The target is the phosphopantetheine attachment site from Actinomycetes, possibly a single domain of a larger protein.

Target sequence: MSHEAEIRQFIVSAFAPDIPTDQLPDDLDLLDSGIVNSLGLLRLIAWVGERYGIPVEEQNISPVQFSSVAAIAGFVQDTHSLV

Starting binder: SEEIRRAAEELGRLSGLFIKIVERFVAAVERGELSKRQRGFMLDFIPSAIKTFIEAAEAIRELALNQ

In silico complex, binder last:
Amino acid sequence: MSHEAEIRQFIVSAFAPDIPTDQLPDDLDLLDSGIVNSLGLLRLIAWVGERYGIPVEEQNISPVQFSSVAAIAGFVQDTHSLV
Amino acid sequence: SEEIRRAAEELGRLSGLFIKIVERFVAAVERGELSKRQRGFMLDFIPSAIKTFIEAAEAIRELALNQ
């Protein structure tokens, strides 16, 4: 399962379980759409750190990096490509 | 109860992460390292997050009052 697909599945199951997972667009702004509130964004940041082994509490995290599925997947990919 | 303990632990963990994000935001503002968009986002995010923390604390109180 791709990072995008896995992230989408978590978001749907945690915040919008009534919609099909494939109906959440990767570029939809999660806060502006109302799918995720501000506390939910913090939950999402914490989950990403645990799921992908990223020490989010020790990094210079900007919450805007978590504004969409695509943004989150890009953050994970960029973090994992560092040497 | 287990449900109340779990909710309180999550709130504490998320509060810790929130504080670190705010600390780094303040430091970045002091260094002039944020764009107008980034500052605008954080100025909206901070009060919204505090409101949702209050709502979460109220939900925990309701769980405790309802047994």
């Amino acid at each position: 399962m791709s990072h995008e697909a896995e992230i989408r599945q978590f978001i749907v199951s945690a915040f919008a379980p009534d919609i099909p997972t494939d109906q959440l667009p990767d570029d939809l702004d999660l806060l502006d759409s109302g799918i995720v509130n501000s506390l939910g964004l913090l939950r999402l940041i914490a989950w990403v750190g645990e799921r992908y082994g990223i020490p989010v509490e020790e990094q210079n995290i900007s919450p805007v990096q978590f504004s969409s599925v695509a943004a989150i997947a890009g953050f994970v990919q960029d973090t994992h490509s560092l040497v | 109860s287990e449900e109340i303990r779990r909710a309180a632990e999550e709130l504490g963990r998320l509060s810790g992460l929130f504080i670190k994000i705010v600390e780094r935001f303040v430091a970045a503002v002091e260094r002039g390292e944020l764009s107008k968009r980034q500052r605008g986002f954080m100025l909206d995010f901070i009060p919204s997050a505090i409101k949702t923390f209050i709502e979460a604390a109220e939900a925990i109180r309701e769980l405790a009052l309802n047994q």

The starting design is a 67-residue minibinder that lays two helices against the target. From helix 1, L14, L17 and F18 gather around target L42, E10 pairs with target R43, and R24 reaches the target loop running from E57 to N60. From helix 2, F41, M42 and F45 meet target P63, while S48, T52 and F53 lie near target S38 and L39.

Every structure and binding outcome here is computed rather than measured. Each step makes one mutation in the incumbent, the best binder so far.

Problem: Binder F41, on helix 2, rests against target L31, P63 and V64. What is the expected effect of F41→I on binding?

Solution: It is expected to enhance binding greatly, and the variant becomes the incumbent. I41 keeps target P63 and V64 but lets go of L31. Binder I21 shifts from target P63 to I61, binder L17 leaves target L42, and binder R24 loses its hydrogen bond to the target's Q59 backbone. The smaller hydrophobic side chain may let the helices settle more comfortably.

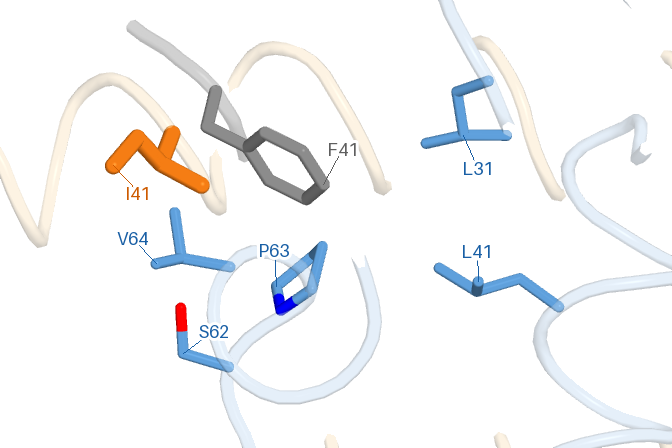
F41→I near target L31, P63 and V64, with the old side chain gray, the new one orange and target residues blue. In every panel, a dashed line is a polar contact in that particular model; the text counts only contacts that most of the models share.

Problem: Binder F25, on helix 1, only grazes target N60. Is predicted binding increased, decreased or unchanged by F25→S?

Solution: Sharply decreased, with no reliable bound arrangement. So faint a contact does not explain the loss; the ring may instead support the binder's own fold.

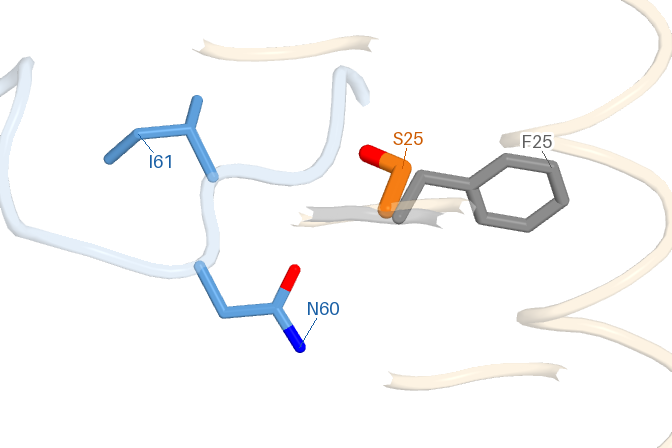
F25→S, laid onto the earlier design's pose, near target N60 and I61.

Problem: Binder F45, on helix 2, nestles among target S38, L41, L42 and P63. Does F45→L help or harm modelled binding?

Solution: It harms it badly, leaving the binder's placement uncertain. Leucine is still hydrophobic, but probably cannot span this patch as the ring does.

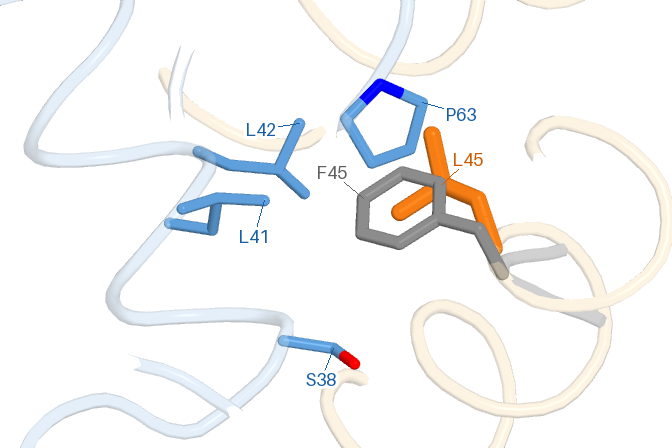
F45→L, overlaid on the earlier pose, among target S38, L41, L42 and P63.

Problem: At that same patch of target S38, L41, L42 and P63, how does F45→R affect the bound state?

Solution: The bound state is predicted to be strongly destabilised, and no dependable complex emerges. Burying a charge among mostly nonpolar residues is likely costly.

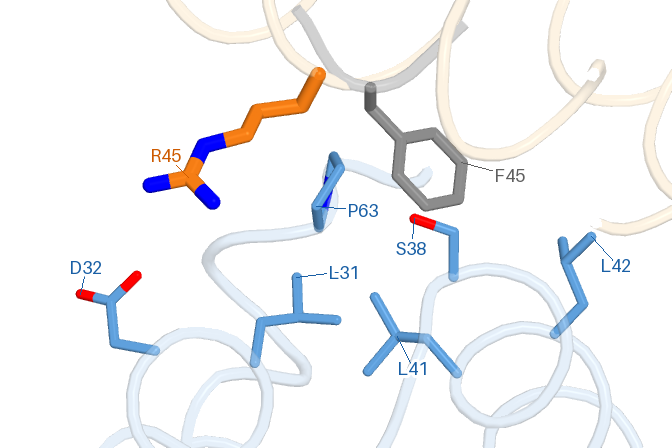
F45→R, overlaid on the earlier pose, near target D32, S38, L41, L42 and P63.

Problem: Binder A56, on helix 2, just brushes target L39. Does A56→L show higher predicted affinity than the incumbent?

Solution: No, much lower. L56 still hardly reaches target L39. Binder R24 regains its bond to the target's Q59 backbone, but binder T52 loses both its contact with target N37 and its hydrogen bond to the L39 backbone. The added bulk may nudge this end of the helix out of place.

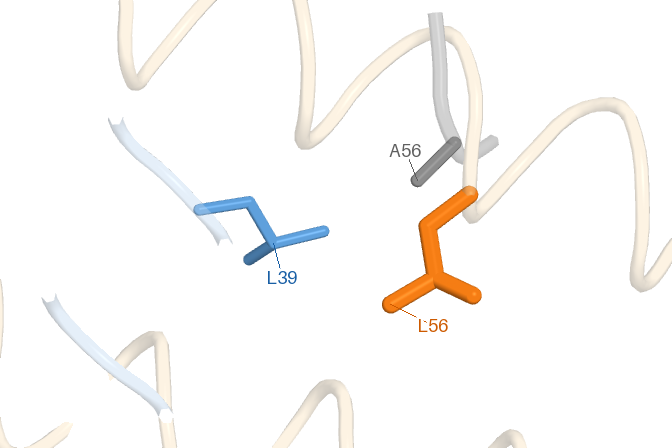
A56→L beside target L39.

Problem: Binder L14, on helix 1, sits against target L39, L42 and R43. How is computed binding affected by L14→Y?

Solution: Very negatively, and the variant cannot be placed with confidence. Tyrosine's ring and hydroxyl may be too large and polar for this spot.

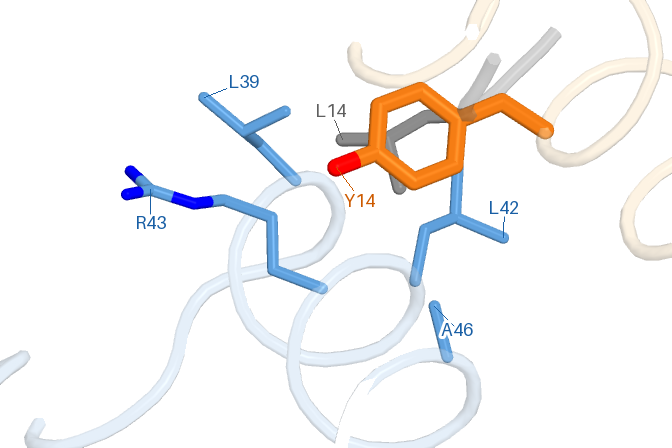
L14→Y among target L39, L42, R43 and A46.

Problem: Binder F18, on helix 1, leans on target L42. What should we expect from F18→K?

Solution: Binding is expected to diminish greatly, with no clear docking position. Lysine probably puts a charge where the target's leucine needs nonpolar cover.

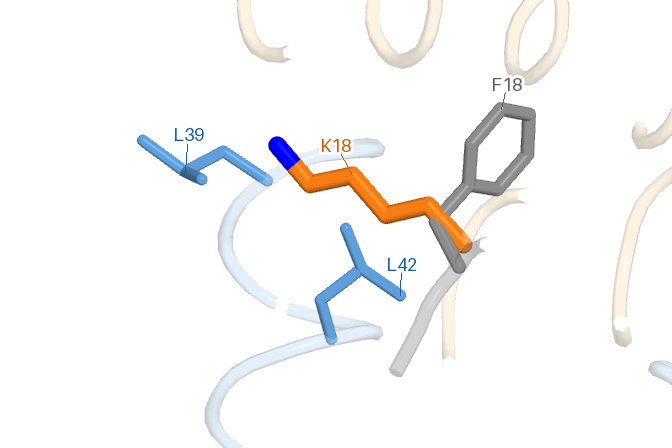
F18→K near target L39 and L42.

Problem: In the incumbent, E10 on helix 1 lies against target R43 and forms a salt bridge with it. Does E10→A leave predicted binding increased, decreased or unchanged?

Solution: Decreased by a wide margin, and the interface becomes uncertain. Alanine has neither the charge nor the reach to pair with arginine, which likely accounts for the drop.

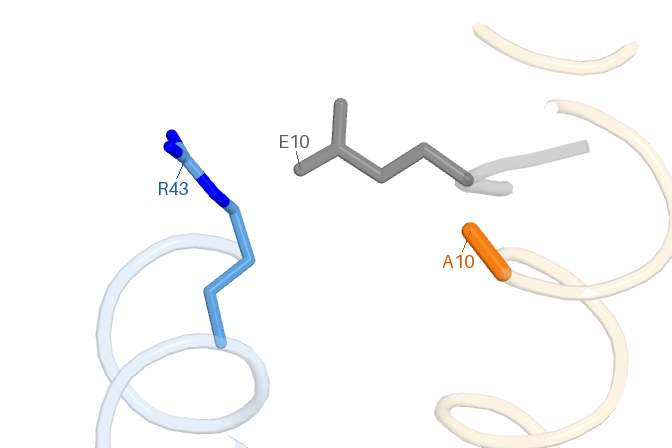
E10→A beside target R43.

Problem: E10→D shortens the acidic side chain that touches and pairs with target R43. Does it help or harm?

Solution: It harms predicted binding, though less than alanine does. D10 keeps the salt bridge but no longer lies against target R43, suggesting that length matters alongside charge.

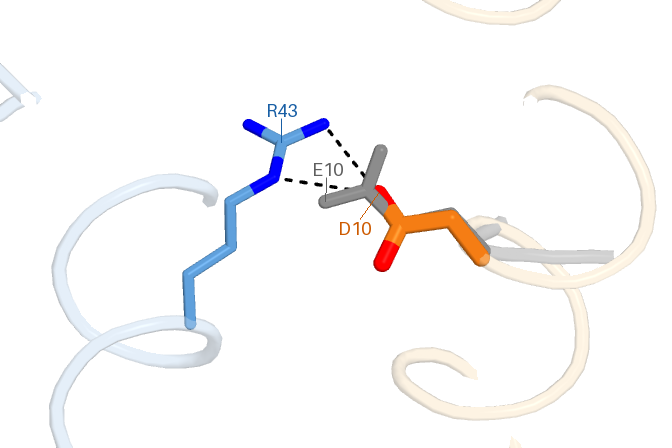
E10→D beside target R43.

Problem: L14→R replaces the binder leucine that meets target L39, L42 and R43. How would you characterise its impact on the bound state?

Solution: The modelled bound state is severely destabilised, with no trustworthy geometry. The new positive charge probably suits neither the target's leucines nor its like-charged R43.

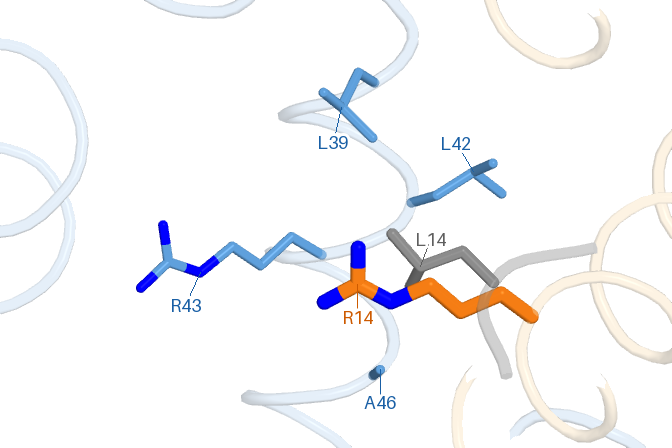
L14→R among target L39, L42, R43 and A46.

Problem: Binder R37, on helix 2, has no lasting contact with the target. Does R37→E enhance predicted affinity?

Solution: No, it is comparable, and the incumbent stays, still carrying only F41→I. Binder E37 finds no steady partner either, which probably explains why reversing the charge matters so little.

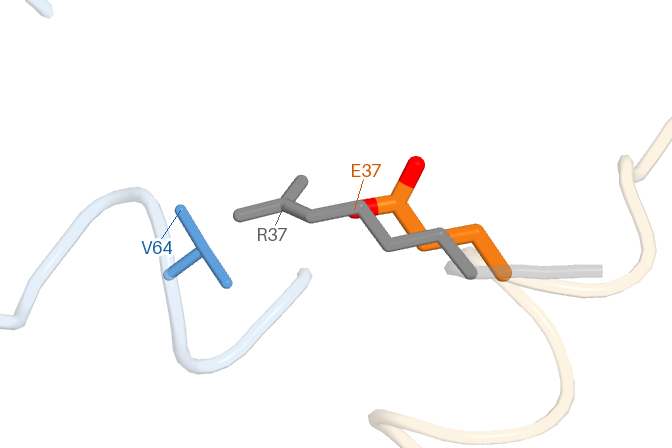
R37→E shown with target V64.

Problem: Binder A28, on helix 1, scarcely reaches target N60. How is modelled binding affected by A28→Q?

Solution: Positively, and the mutation joins the incumbent. Q28 now rests against target N60. Binder R24 gains hydrogen bonds to target N60 and the Q59 backbone, while giving up the one to the E57 backbone. The longer polar side chain seems to suit this polar loop and may help reposition the arginine.

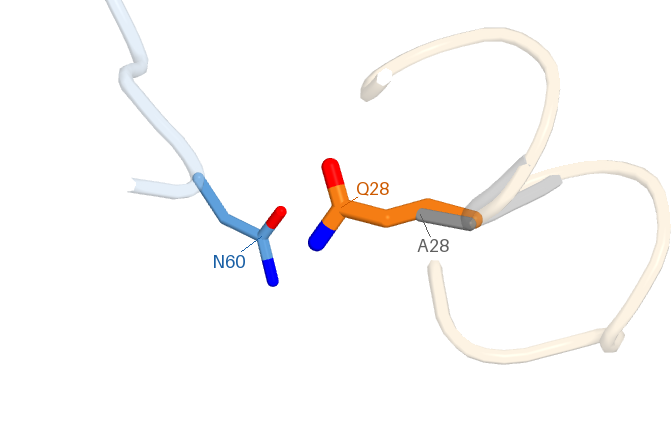
A28→Q beside target N60.

Problem: Binder F53, on helix 2, presses against target L39 and L42. What is the expected effect of F53→Q?

Solution: It is expected to enhance binding, and it is carried forward with F41→I/A28→Q. Q53 only skims those leucines, so the contacts do not explain the gain. Removing the ring might ease crowding.

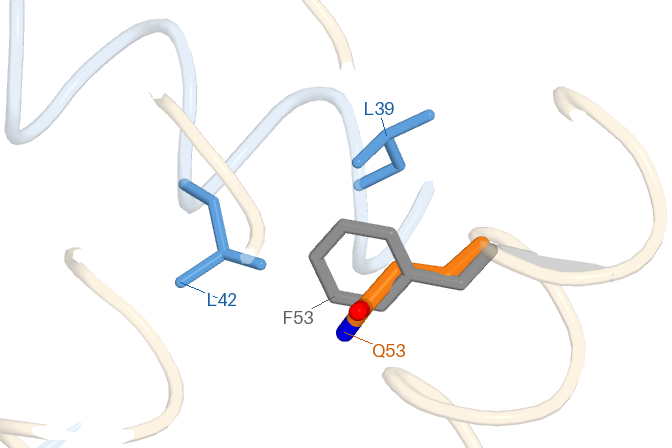
F53→Q near target L39 and L42.

Problem: Binder L17, on helix 1, contacts target I45, A46 and E57. How would you classify predicted binding after L17→Y: increased, decreased or unchanged?

Solution: Greatly decreased, without a convincing bound structure. The space that holds leucine may be too tight for a long, rigid ring.

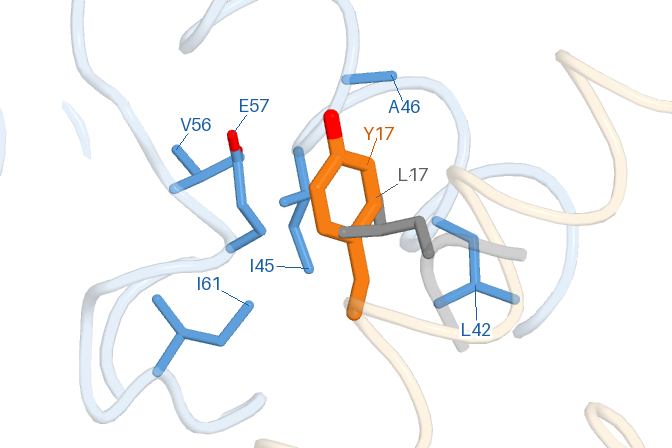
L17→Y near target I45, A46, V56 and E57.

Problem: Binder T52, on helix 2, touches target N37 and L39 and hydrogen-bonds to the L39 backbone. Does T52→I help or harm?

Solution: It does heavy harm to predicted binding. I52 touches target N37, S38 and L39, but the hydrogen bond is gone. Nonpolar contact apparently cannot replace threonine's hydroxyl, a reading consistent with the loss of the same bond in A56→L.

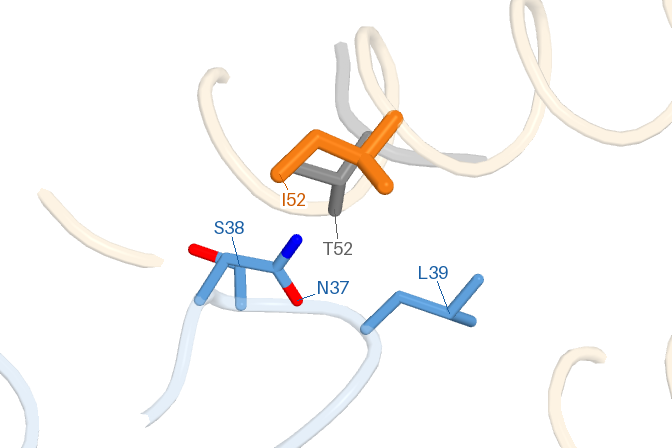
T52→I beside target N37, S38 and L39.

Problem: Binder E10 still forms its salt bridge with target R43. What does E10→F do to the bound state?

Solution: The computed bound state is greatly destabilised, and its contacts cannot be read reliably. Aromatic rings can stack on arginine, but here that seems no substitute for an opposite charge.

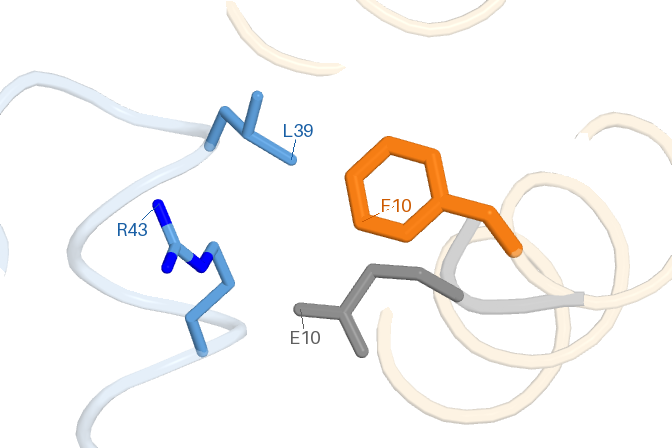
E10→F near target L39 and R43.

Problem: Binder F45 remains among target S38, L41, L42 and P63. Does F45→V raise predicted affinity over the incumbent?

Solution: No, it falls steeply, and no well-defined complex results. Together with the leucine and arginine steps, this suggests that the site needs a side chain both large and nonpolar.

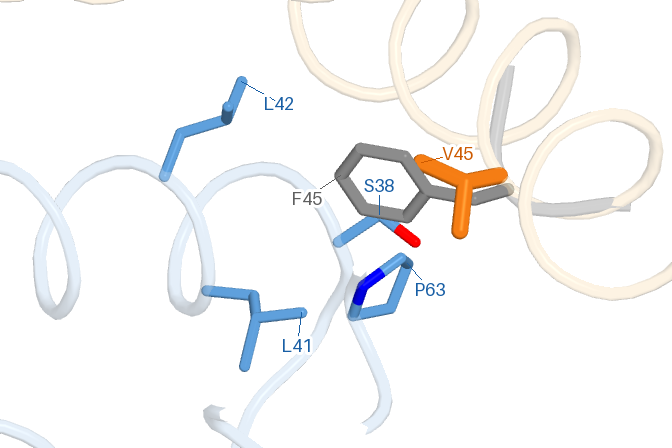
F45→V, overlaid on the earlier pose, among target S38, L41, L42 and P63.

Problem: Binder L14 continues to touch target L39, L42 and R43. How does modelled binding respond to L14→H?

Solution: Very negatively, with the binder's position left in doubt. Histidine's flat, polar ring is probably a poor match for the target's leucines.

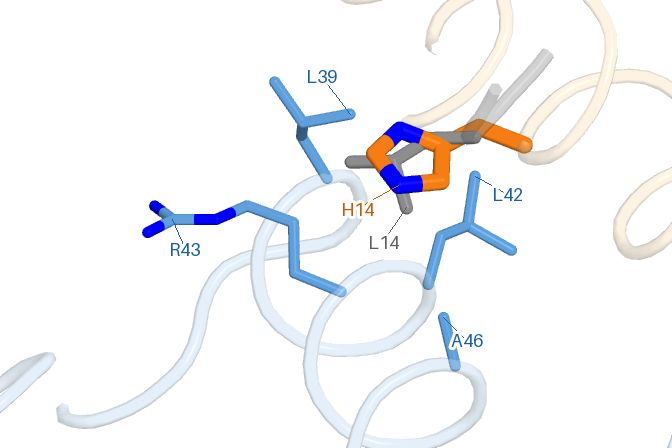
L14→H among target L39, L42, R43 and A46.

Problem: L14→E puts an acid where the binder's leucine meets target L39, L42 and R43. What effect is expected?

Solution: Binding is expected to diminish greatly, and no credible interface forms. Any attraction to target R43 is likely outweighed by the cost of burying a charge. Tyrosine, arginine, histidine and glutamate all point to a preference for a compact, nonpolar side chain here.

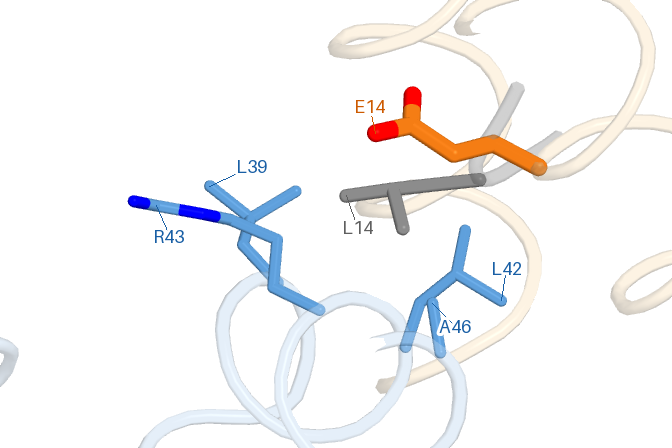
L14→E among target L39, L42, R43 and A46.

The best design overall carries F41→I/A28→Q/F53→Q. It is predicted to bind far better than the start, and its interface is modelled with confidence.

Final binder: SEEIRRAAEELGRLSGLFIKIVERFVAQVERGELSKRQRGIMLDFIPSAIKTQIEAAEAIRELALNQ

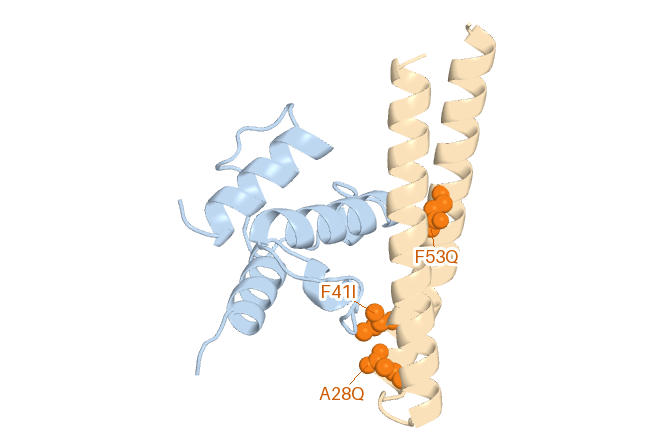
The whole final complex, with the target pale blue, the binder pale orange and the side chains of F41→I/A28→Q/F53→Q as orange spheres.

Against this target, the predictions favour a hydrophobic centre with closely fitted side chains. On the binder, that means leucine at 14 against target L39 and L42, leucine at 17 against target I45 and A46, phenylalanine at 18 on target L42, and phenylalanine at 45 among target S38, L41, L42 and P63. More bulk is not always preferred: isoleucine at binder position 41 and glutamine at 53 each outperform phenylalanine.

Around that centre, they favour polar side chains long enough to reach their partners. These are glutamate at binder position 10 for target R43, threonine at 52 for the target's L39 backbone, and glutamine at 28, alongside R24, for the target loop around N60. Binder S48 also bonds to target S38, though neither it nor R24 is varied in these steps.

The predictions argue against charged residues or polar rings at binder position 14, tyrosine at 17, lysine at 18, and smaller or charged residues at 45. They also disfavour shortening or removing the acid at 10 and losing the hydroxyl at 52. Even positions with little target contact deserve care, since serine at 25 and leucine at 56 each carry a large predicted cost.